# Redesigning a minibinder against a Mongoliitalea sorting domain protein

The target is a Por secretion system C-terminal sorting domain-containing protein from Mongoliitalea.

Target sequence: MKALLTTAICAILSTGMVHASEDELRALTNVSAKDQRVKVALREGAGKVRISILDENGRYLYQKRVKADKDLKQPFNLSQLPEGEYQVKIRRADNPEEKLIHTIVNKAPLPAPNPLVAFGRILDDNSVRLKVIGLEEPGVSIRITDAFGRNVHSEFVDHPEGFSRIYHLRNVDPSGLAISLRDTAGRSKTILL

Starting binder sequence: QEEDDDDFDEEEREIIKETRGMVESPEELRILREYFRALFKRYPDDSAERLKIMREVHRIMKQ

The predicted pose of the binder on its target:
């Protein structure tokens, strides 16, 4: 009984086996899912396989036979299917008992983000108001520079969606100020006063 | 003449109108209009989420 398992291990290391084991197939395969698309990557040596997409109840939805003589990527588009869990089944054509099953999630991409918007206004000889809307996450870095590019104020504001703030800038002419913003997603906006 | 407000319900249109009254320049009006249009594209079927955001924007702009 144990001799067959030992022989299979030795045969894998020593040679002439004509098919990949389930562990070898797993090492040659990568499955990923994003934005209602599934990608099955097969490395050279995976051979002839059948790739199937099944719903959570085991219903076959898509099937494709491929031969991995070289590295290949097989895409599947799930955008016409409901969101939820699906199975990706990868099975050797020459040994149906060698199979892999992966659970993936079919989820639509996030909608477009709100735009980052800022309004600036000179209130008086030494005060400016900044209003910020459209933050995706809390936090925005603010830098105020004068007409010569010198920094006159810097701060980080930790608000969830937006804010209004008045800056009192002693001995600074508000004419020609620039207010630069950068949110935590890397979006930038500059206001010229 | 702008027709973008037809996508919004009456409560949303009222808030948008009030918020637009808080800016002074044609450029600021254009920016704000584009913001509300992007908001509708982001939540086309979720008026409650749009209203929540619109009320917060109105509060910020009123300050």
């Amino acid at each position: 009984m144990k001799a067959l398992l030992t022989t299979a291990i030795c045969a894998i290391l020593s040679t002439g086996m004509v098919h990949a084991s389930e562990d070898e197939l797993r090492a040659l395969t990568n499955v990923s899912a994003k934005d209602q698309r599934v990608k099955v990557a097969l490395r050279e040596g995976a051979g002839k396989v059948r790739i199937s997409i099944l719903d959570e109840n085991g219903r076959y939805l898509y099937q494709k036979r491929v031969k991995a003589d070289k590295d290949l990527k097989q895409p599947f588009n799930l955008s016409q299917l409901p969101e939820g869990e699906y199975q990706v089944k990868i099975r050797r054509a020459d040994n149906p008992e060698e199979k892999l099953i992966h659970t993936i999630v079919n989820k639509a991409p996030l909608p477009a983000p709100n735009p980052l918007v800022a309004f600036g206004r000179i209130l008086d000889d030494n005060s400016v108001r900044l209003k910020v809307i459209g933050l995706e996450e809390p936090g925005v870095s603010i830098r105020i520079t004068d007409a010569f590019g010198r920094n006159v104020h810097s701060e980080f504001v930790d608000h969830p969606e937006g804010f209004s703030r008045i800056y009192h800038l002693r001995n600074v002419d508000p004419s020609g100020l620039a207010i630069s913003l950068r949110d935590t997603a890397g979006r930038s906006k500059t206001i010229l006063l | 003449q702008e027709e973008d407000d037809d996508d919004f319900d009456e409560e949303e249109r009222e808030i948008i109108k009030e918020t637009r009254g808080m800016v002074e320049s044609p450029e600021e009006l254009r920016i704000l209009r584009e913001y509300f249009r992007a908001l509708f594209k982001r939540y086309p079927d979720d008026s409650a989420e749009r209203l929540k955001i619109m009320r917060e924007v109105h509060r910020i702009m009123k300050q």

Every structure and every effect on binding described here is a model's prediction rather than a measurement.

## Round 1: M22Y, I53S, I60Q

With M22Y, I53S and I60Q, predicted binding is far weaker, and the binder can no longer be placed reliably. Binder Met22 only grazes target Arg121 and Ile53 has no steady partner, but Ile60, on helix 3, rests against target Ile133, Gly162 and Phe163. A polar glutamine on that nonpolar patch is a plausible cause, although the other mutations may contribute.

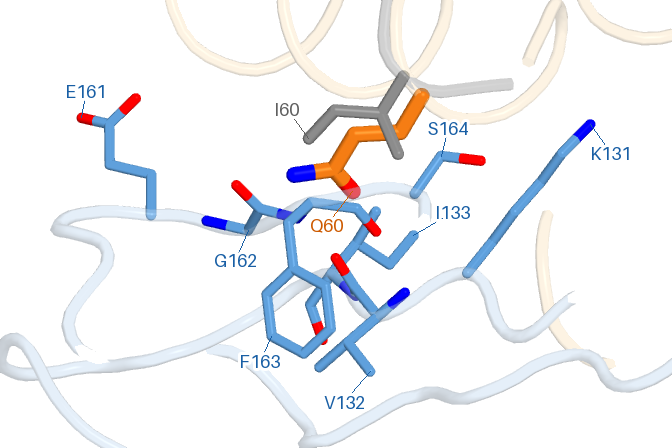
I60Q laid onto the earlier pose near target Ile133, Gly162 and Phe163, with the old side chain gray, the new one orange and target residues blue. These views use one predicted model apiece and draw its polar contacts as dashes; the text counts only contacts that most of the models share.

## Round 2: A48P

A48P leaves predicted binding essentially unchanged. Neither alanine nor proline at this helix 3 position keeps contact with the target. Binder Val23 now reaches target Phe119, without evident benefit, so the starting sequence stays.

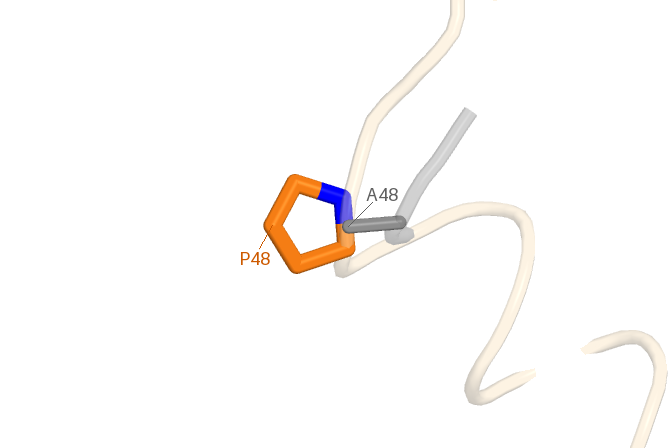
A48P, with the old binder laid onto the new pose and no target residue close enough to draw.

## Round 3: E28V, L39Q, K52L

The combination E28V, L39Q and K52L comes out behind in the prediction. Binder position 28 still meets target Phe119, position 39 still brushes target Asn114, and position 52 remains unengaged. However, the pose shifts: helix 3 gains hydrogen bonds to target Gly162, while binder Ala38 and Met61 lose their packing against target Pro115 and Lys131, respectively. No single mutation can be blamed.

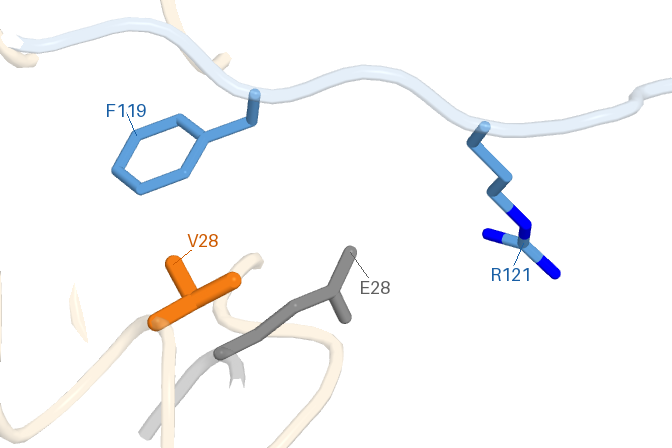
E28V beside target Phe119 and Arg121.

## Round 4: L39R

L39R makes little difference to predicted binding and is not kept. Where leucine on binder helix 2 hardly reaches target Asn114, the longer arginine lies against it and forms a hydrogen bond. An added contact need not improve a design.

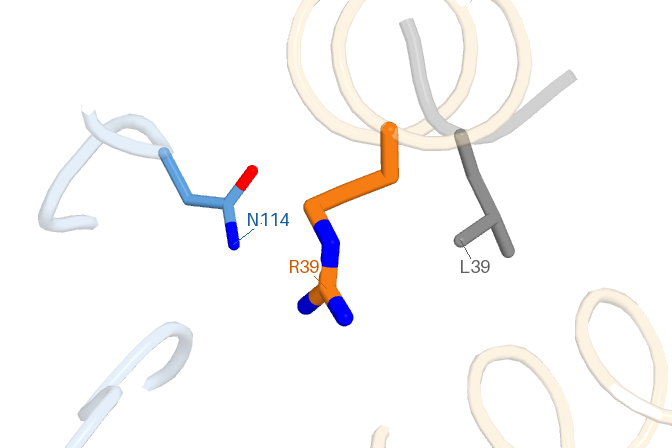
L39R near target Asn114, with the old binder laid onto the new pose.

## Round 5: K52R, E56S, I60V

Together, K52R, E56S and I60V are computed to be about neutral. Binder Arg52 gains a salt bridge to target Glu161, and Ser56 hydrogen-bonds to that same residue, replacing a glutamate of like charge. Binder Val60 keeps isoleucine's partners. The charges look better matched, so the contacts do not explain the lack of gain.

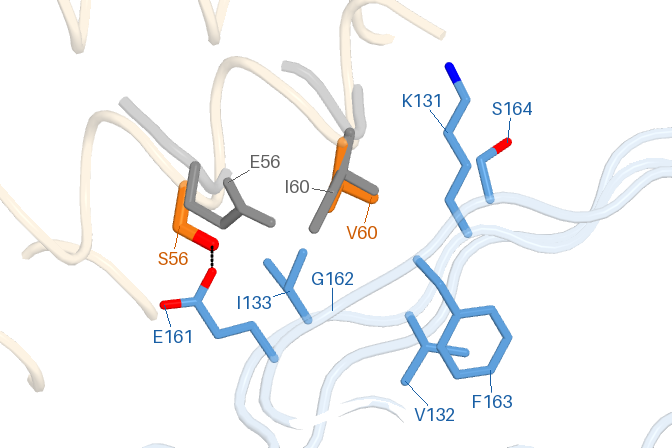
I60V and E56S near target Ile133, Glu161, Gly162 and Phe163.

## Round 6: I60V

On its own, I60V finishes level with the starting design in the prediction. The smaller valine still covers target Ile133, Gly162 and Phe163, and also meets Lys131. This patch appears to accept either branched nonpolar side chain.

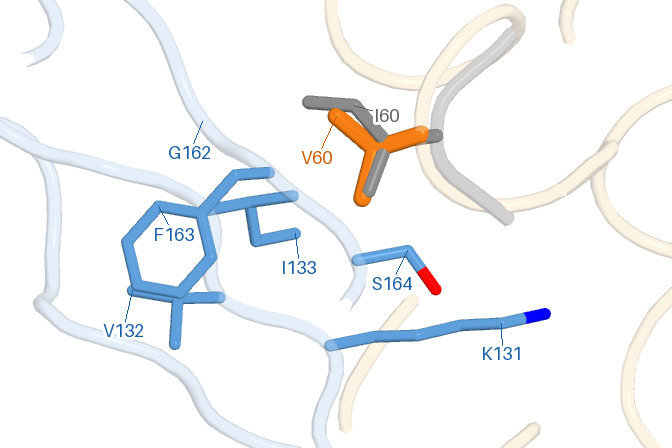
I60V against target Lys131, Ile133, Gly162 and Phe163.

## Round 7: E28L, L32F, M61Q

E28L, L32F and M61Q sharply reduce predicted binding, leaving the starting sequence as the best design so far. All three positions still touch target Phe119, and binder Phe32 also reaches target Ile133. But binder Ile31 loses Phe119, and Gln61 stops packing against target Lys131, though its backbone hydrogen bond survives. Crowding around the ring, or the loss of methionine's nonpolar surface, may be responsible.

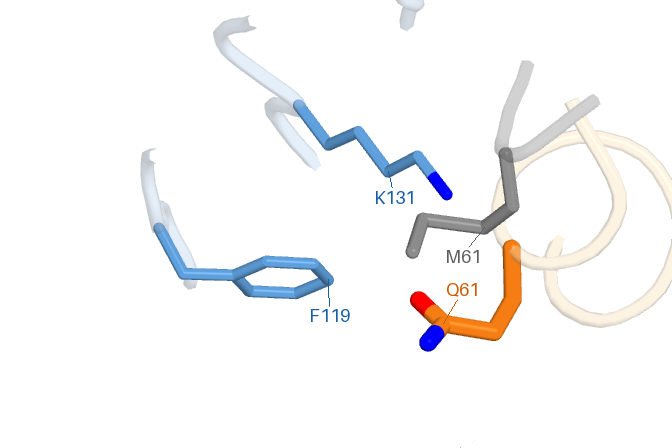
M61Q beside target Phe119 and Lys131.

## Round 8: L39R, D45P, I60V

With L39R, D45P and I60V, predicted binding is improved, and all three are carried forward. Binder Arg39 settles against target Asn114 and Pro115, and Val60 adds target Lys131 to its partners. Elsewhere, binder Glu24 and Arg59 gain salt bridges to target Arg129 and Glu161, respectively, while binder Arg42 loses one to target Glu136.

Pro45 sits in a binder loop without lasting target contact and might stiffen it. Since L39R and I60V are each neutral alone, the gain could come from the proline or from the combination.

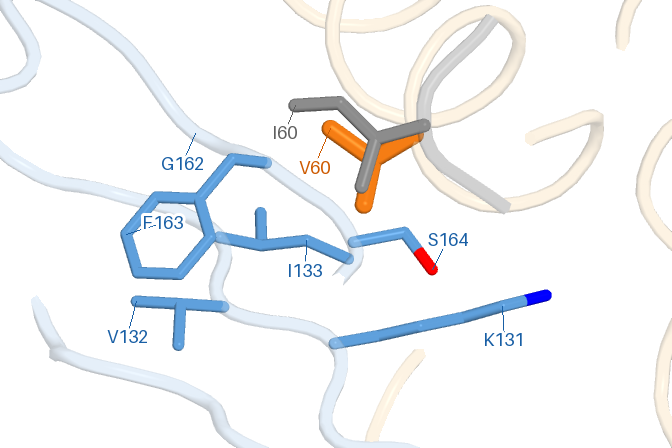
I60V with target Lys131, Ile133, Gly162 and Phe163.

## Round 9: Y35F, A38G, V57R

Y35F, A38G and V57R fall far behind the best design so far in the prediction, with no dependable bound arrangement. Beforehand, binder Tyr35 spans target Pro115, Val117, Ile133 and Gly134, while binder Ala38 meets Pro115 and Val57 meets Ile133. Removing a hydroxyl, loosening a helix with glycine and putting a charge on nonpolar surface could each do harm.

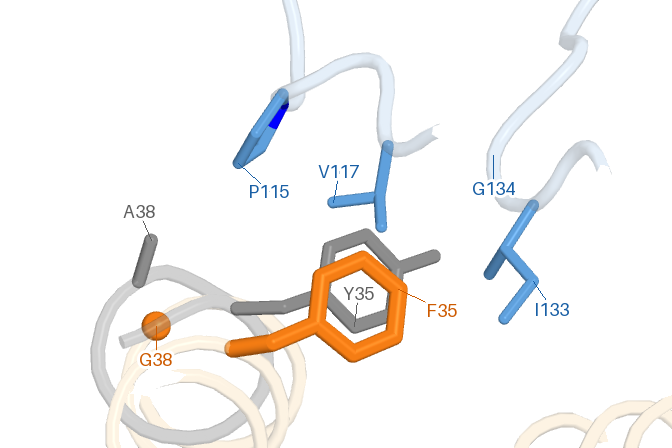
Y35F and A38G laid onto the earlier pose, near target Pro115, Val117, Ile133 and Gly134.

## Round 10: E28Q

E28Q comes out ahead in the prediction and joins the best design so far. Glutamate and glutamine on binder helix 2 both lie against target Phe119, so no new contact accounts for the gain. A neutral amide of similar shape is probably easier to shield from water beside an aromatic ring. The earlier valine and leucine also remove the charge, but accompanying mutations obscure their effects.

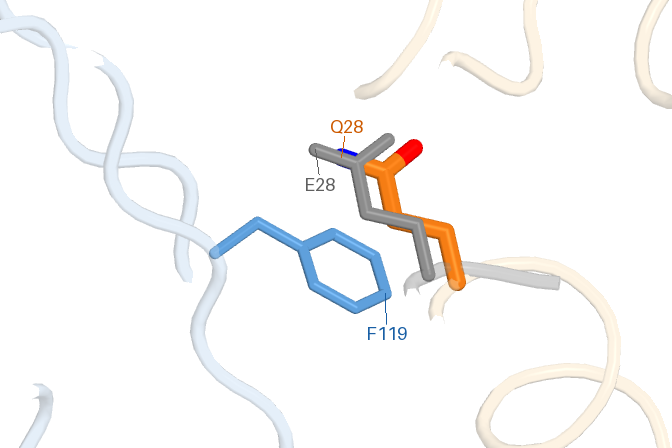
E28Q beside target Phe119.

## Round 11: E2D

After E2D, predicted binding is about the same, and the mutation is left out. It shortens an acidic side chain near the binder's N terminus, where neither version engages the target.

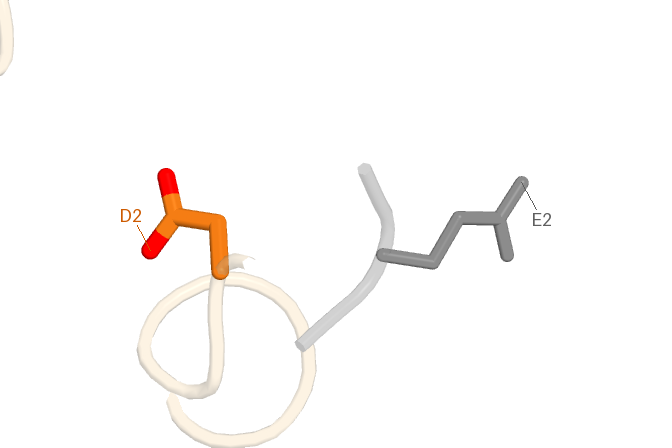
E2D, with the old binder laid onto the new pose and no target residue within drawing range.

## Round 12: R39Q

R39Q is computed to be unfavorable. Binder Gln39 keeps arginine's contact with target Asn114 and adds a hydrogen bond, while binder Arg42 regains its salt bridge to target Glu136. Against this, binder Ala38 comes away from target Pro115. That lost packing, or the loss of arginine's length or charge, may outweigh the new polar contacts.

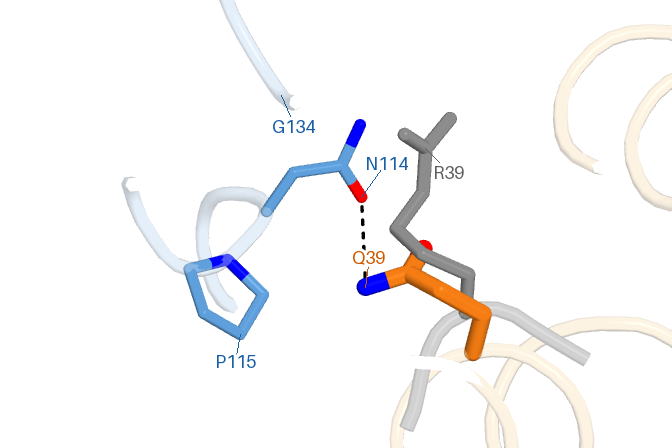
R39Q near target Asn114, Pro115 and Gly134.

## Round 13: R39Y

With R39Y, predicted binding is weaker, so binder Arg39 stays. Tyrosine leans on target Asn114 as arginine does, leaving the loss unexplained by contacts. Both glutamine and tyrosine remove a positive charge, which may matter in this design, although arginine alone offers no advantage over the original leucine.

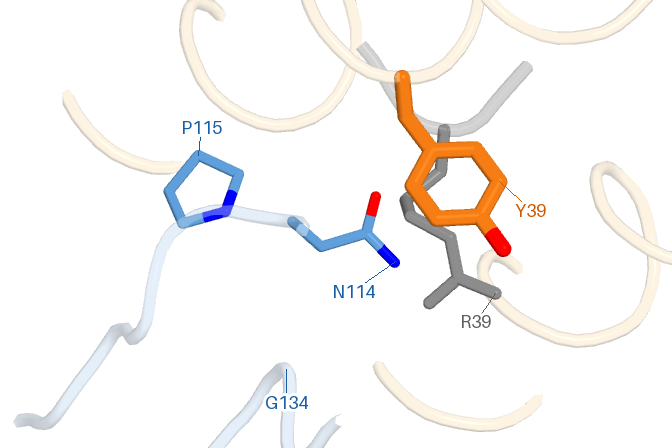
R39Y near target Asn114, Pro115 and Gly134.

## Round 14: D5E, D7G, I31T

D5E, D7G and I31T leave predicted binding roughly unchanged and are not adopted. Binder loop positions 5 and 7 have no stable target partners before or after. On helix 2, Thr31 preserves isoleucine's contacts with target Val117 and Phe119, perhaps because it is similarly branched and retains a methyl group.

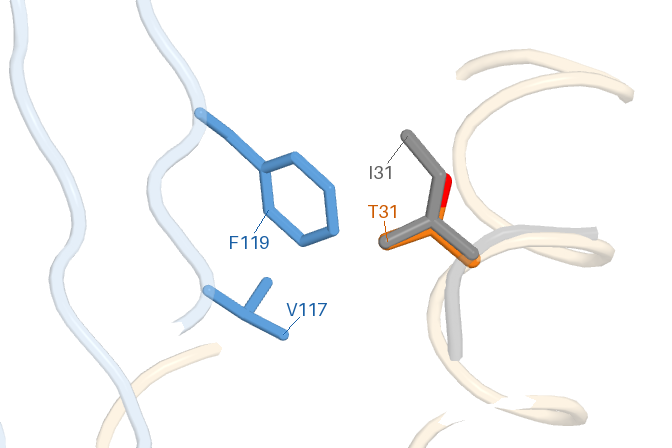
I31T against target Val117 and Phe119.

## Round 15: E24N, L32I, E56R

The set E24N, L32I and E56R is computed to be strongly unfavorable, and the binder's placement becomes uncertain. Asparagine cannot reproduce binder Glu24's salt bridges to target Arg121 and Arg129. Isoleucine changes the shape facing target Phe119, and arginine replaces a glutamate that hydrogen-bonds to the backbone of target Gly134 and Gly162. Any of these could matter.

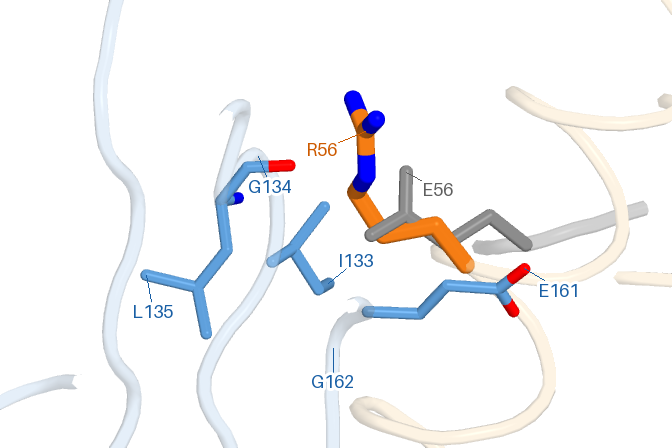
E56R laid onto the earlier pose, near target Gly134, Glu161 and Gly162.

## Round 16: I31S

I31S reduces predicted binding. Binder Ser31 still touches target Phe119 but no longer reaches Val117, and binder Glu56 loses its hydrogen bonds to the target backbone. Because threonine is tolerated here, the likelier problem is too little nonpolar bulk, rather than the hydroxyl itself.

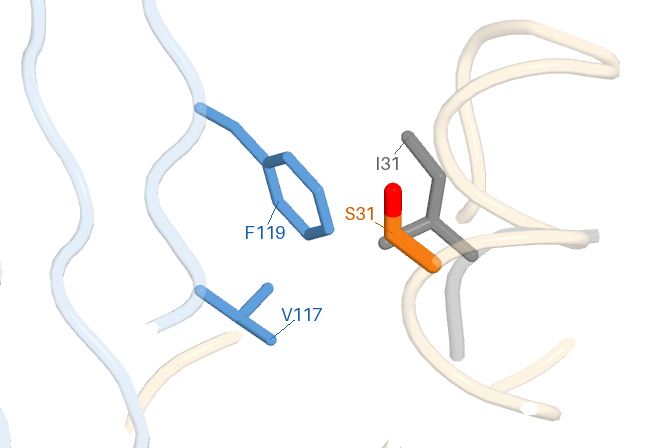
I31S beside target Val117 and Phe119.

## Round 17: R59L, V60T, Q63N

With R59L, V60T and Q63N, predicted binding is much weaker. Binder Leu59 gives up arginine's salt bridge to target Glu161 and hydrogen bond to Gly162. Binder Thr60 keeps only target Ile133 and Phe163, and the shorter Asn63 loses the hydrogen bond to target Ser164. Binder Glu56 also loses its bonds to the target backbone. The whole C-terminal region seems to loosen, though the mutations' effects cannot be separated.

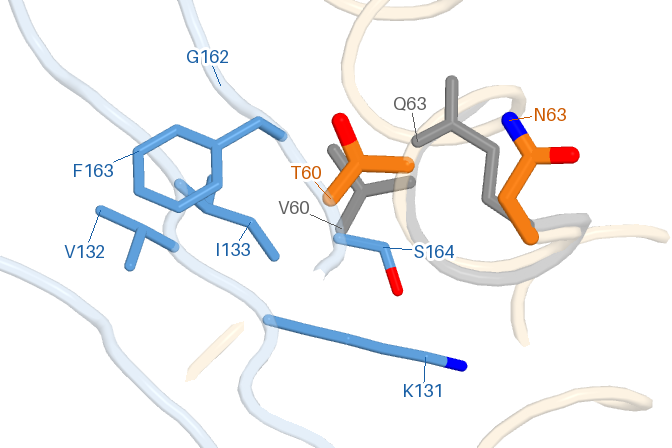
V60T and Q63N near target Lys131, Ile133, Phe163 and Ser164.

## Round 18: Q28E, Y35F, E56N

Q28E, Y35F and E56N come out far behind in the prediction. Q28E undoes a favorable mutation, binder Phe35 lacks tyrosine's contact with target Pro115, and binder Asn56 rests on target Glu161 instead of bonding to Gly134 and Gly162. Binder Leu32 and Ala38 lose their packing too. Y35F is never tested alone, so the importance of tyrosine's hydroxyl remains uncertain.

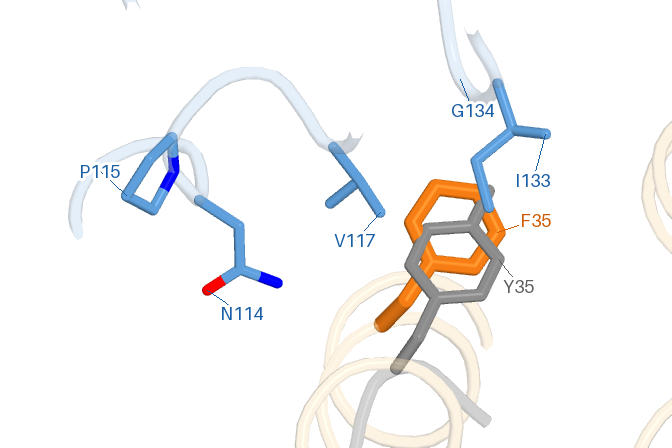
Y35F near target Pro115, Val117, Ile133 and Gly134.

## The final design and what the target wants

The best design overall comes from round 10. It carries E28Q, L39R, D45P and I60V, with a confidently modelled interface and stronger predicted binding than the start.

Final binder sequence: QEEDDDDFDEEEREIIKETRGMVESPEQLRILREYFRARFKRYPPDSAERLKIMREVHRVMKQ

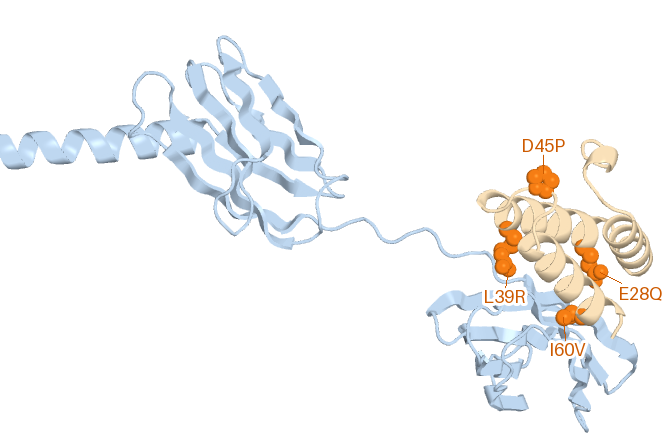
The final complex, with the target pale blue, the binder pale orange and side chains that differ from the start as orange spheres.

The predictions favor a largely nonpolar binder face over target Pro115, Val117, Phe119, Ile133 and Phe163. Binder Ile31, Leu32, Tyr35 and Ala38 supply it from helix 2, and Val57, Val60 and Met61 from helix 3. Position 31 accepts isoleucine or threonine, position 60 accepts isoleucine or valine, and position 28 does better with glutamine than glutamate.

Around this center, the favored binder pairs Glu24 with target Arg121 and Arg129, Arg59 with target Glu161, and Arg39 with target Asn114. Binder Glu56 and Gln63 hydrogen-bond to the target backbone.

The predictions argue directly against serine at binder position 31 and against replacing Arg39 with glutamine or tyrosine. More tentatively, since these mutations come in groups, they discourage polar residues at positions 57, 60 and 61, replacing Tyr35, and removing the charges at 24 and 59.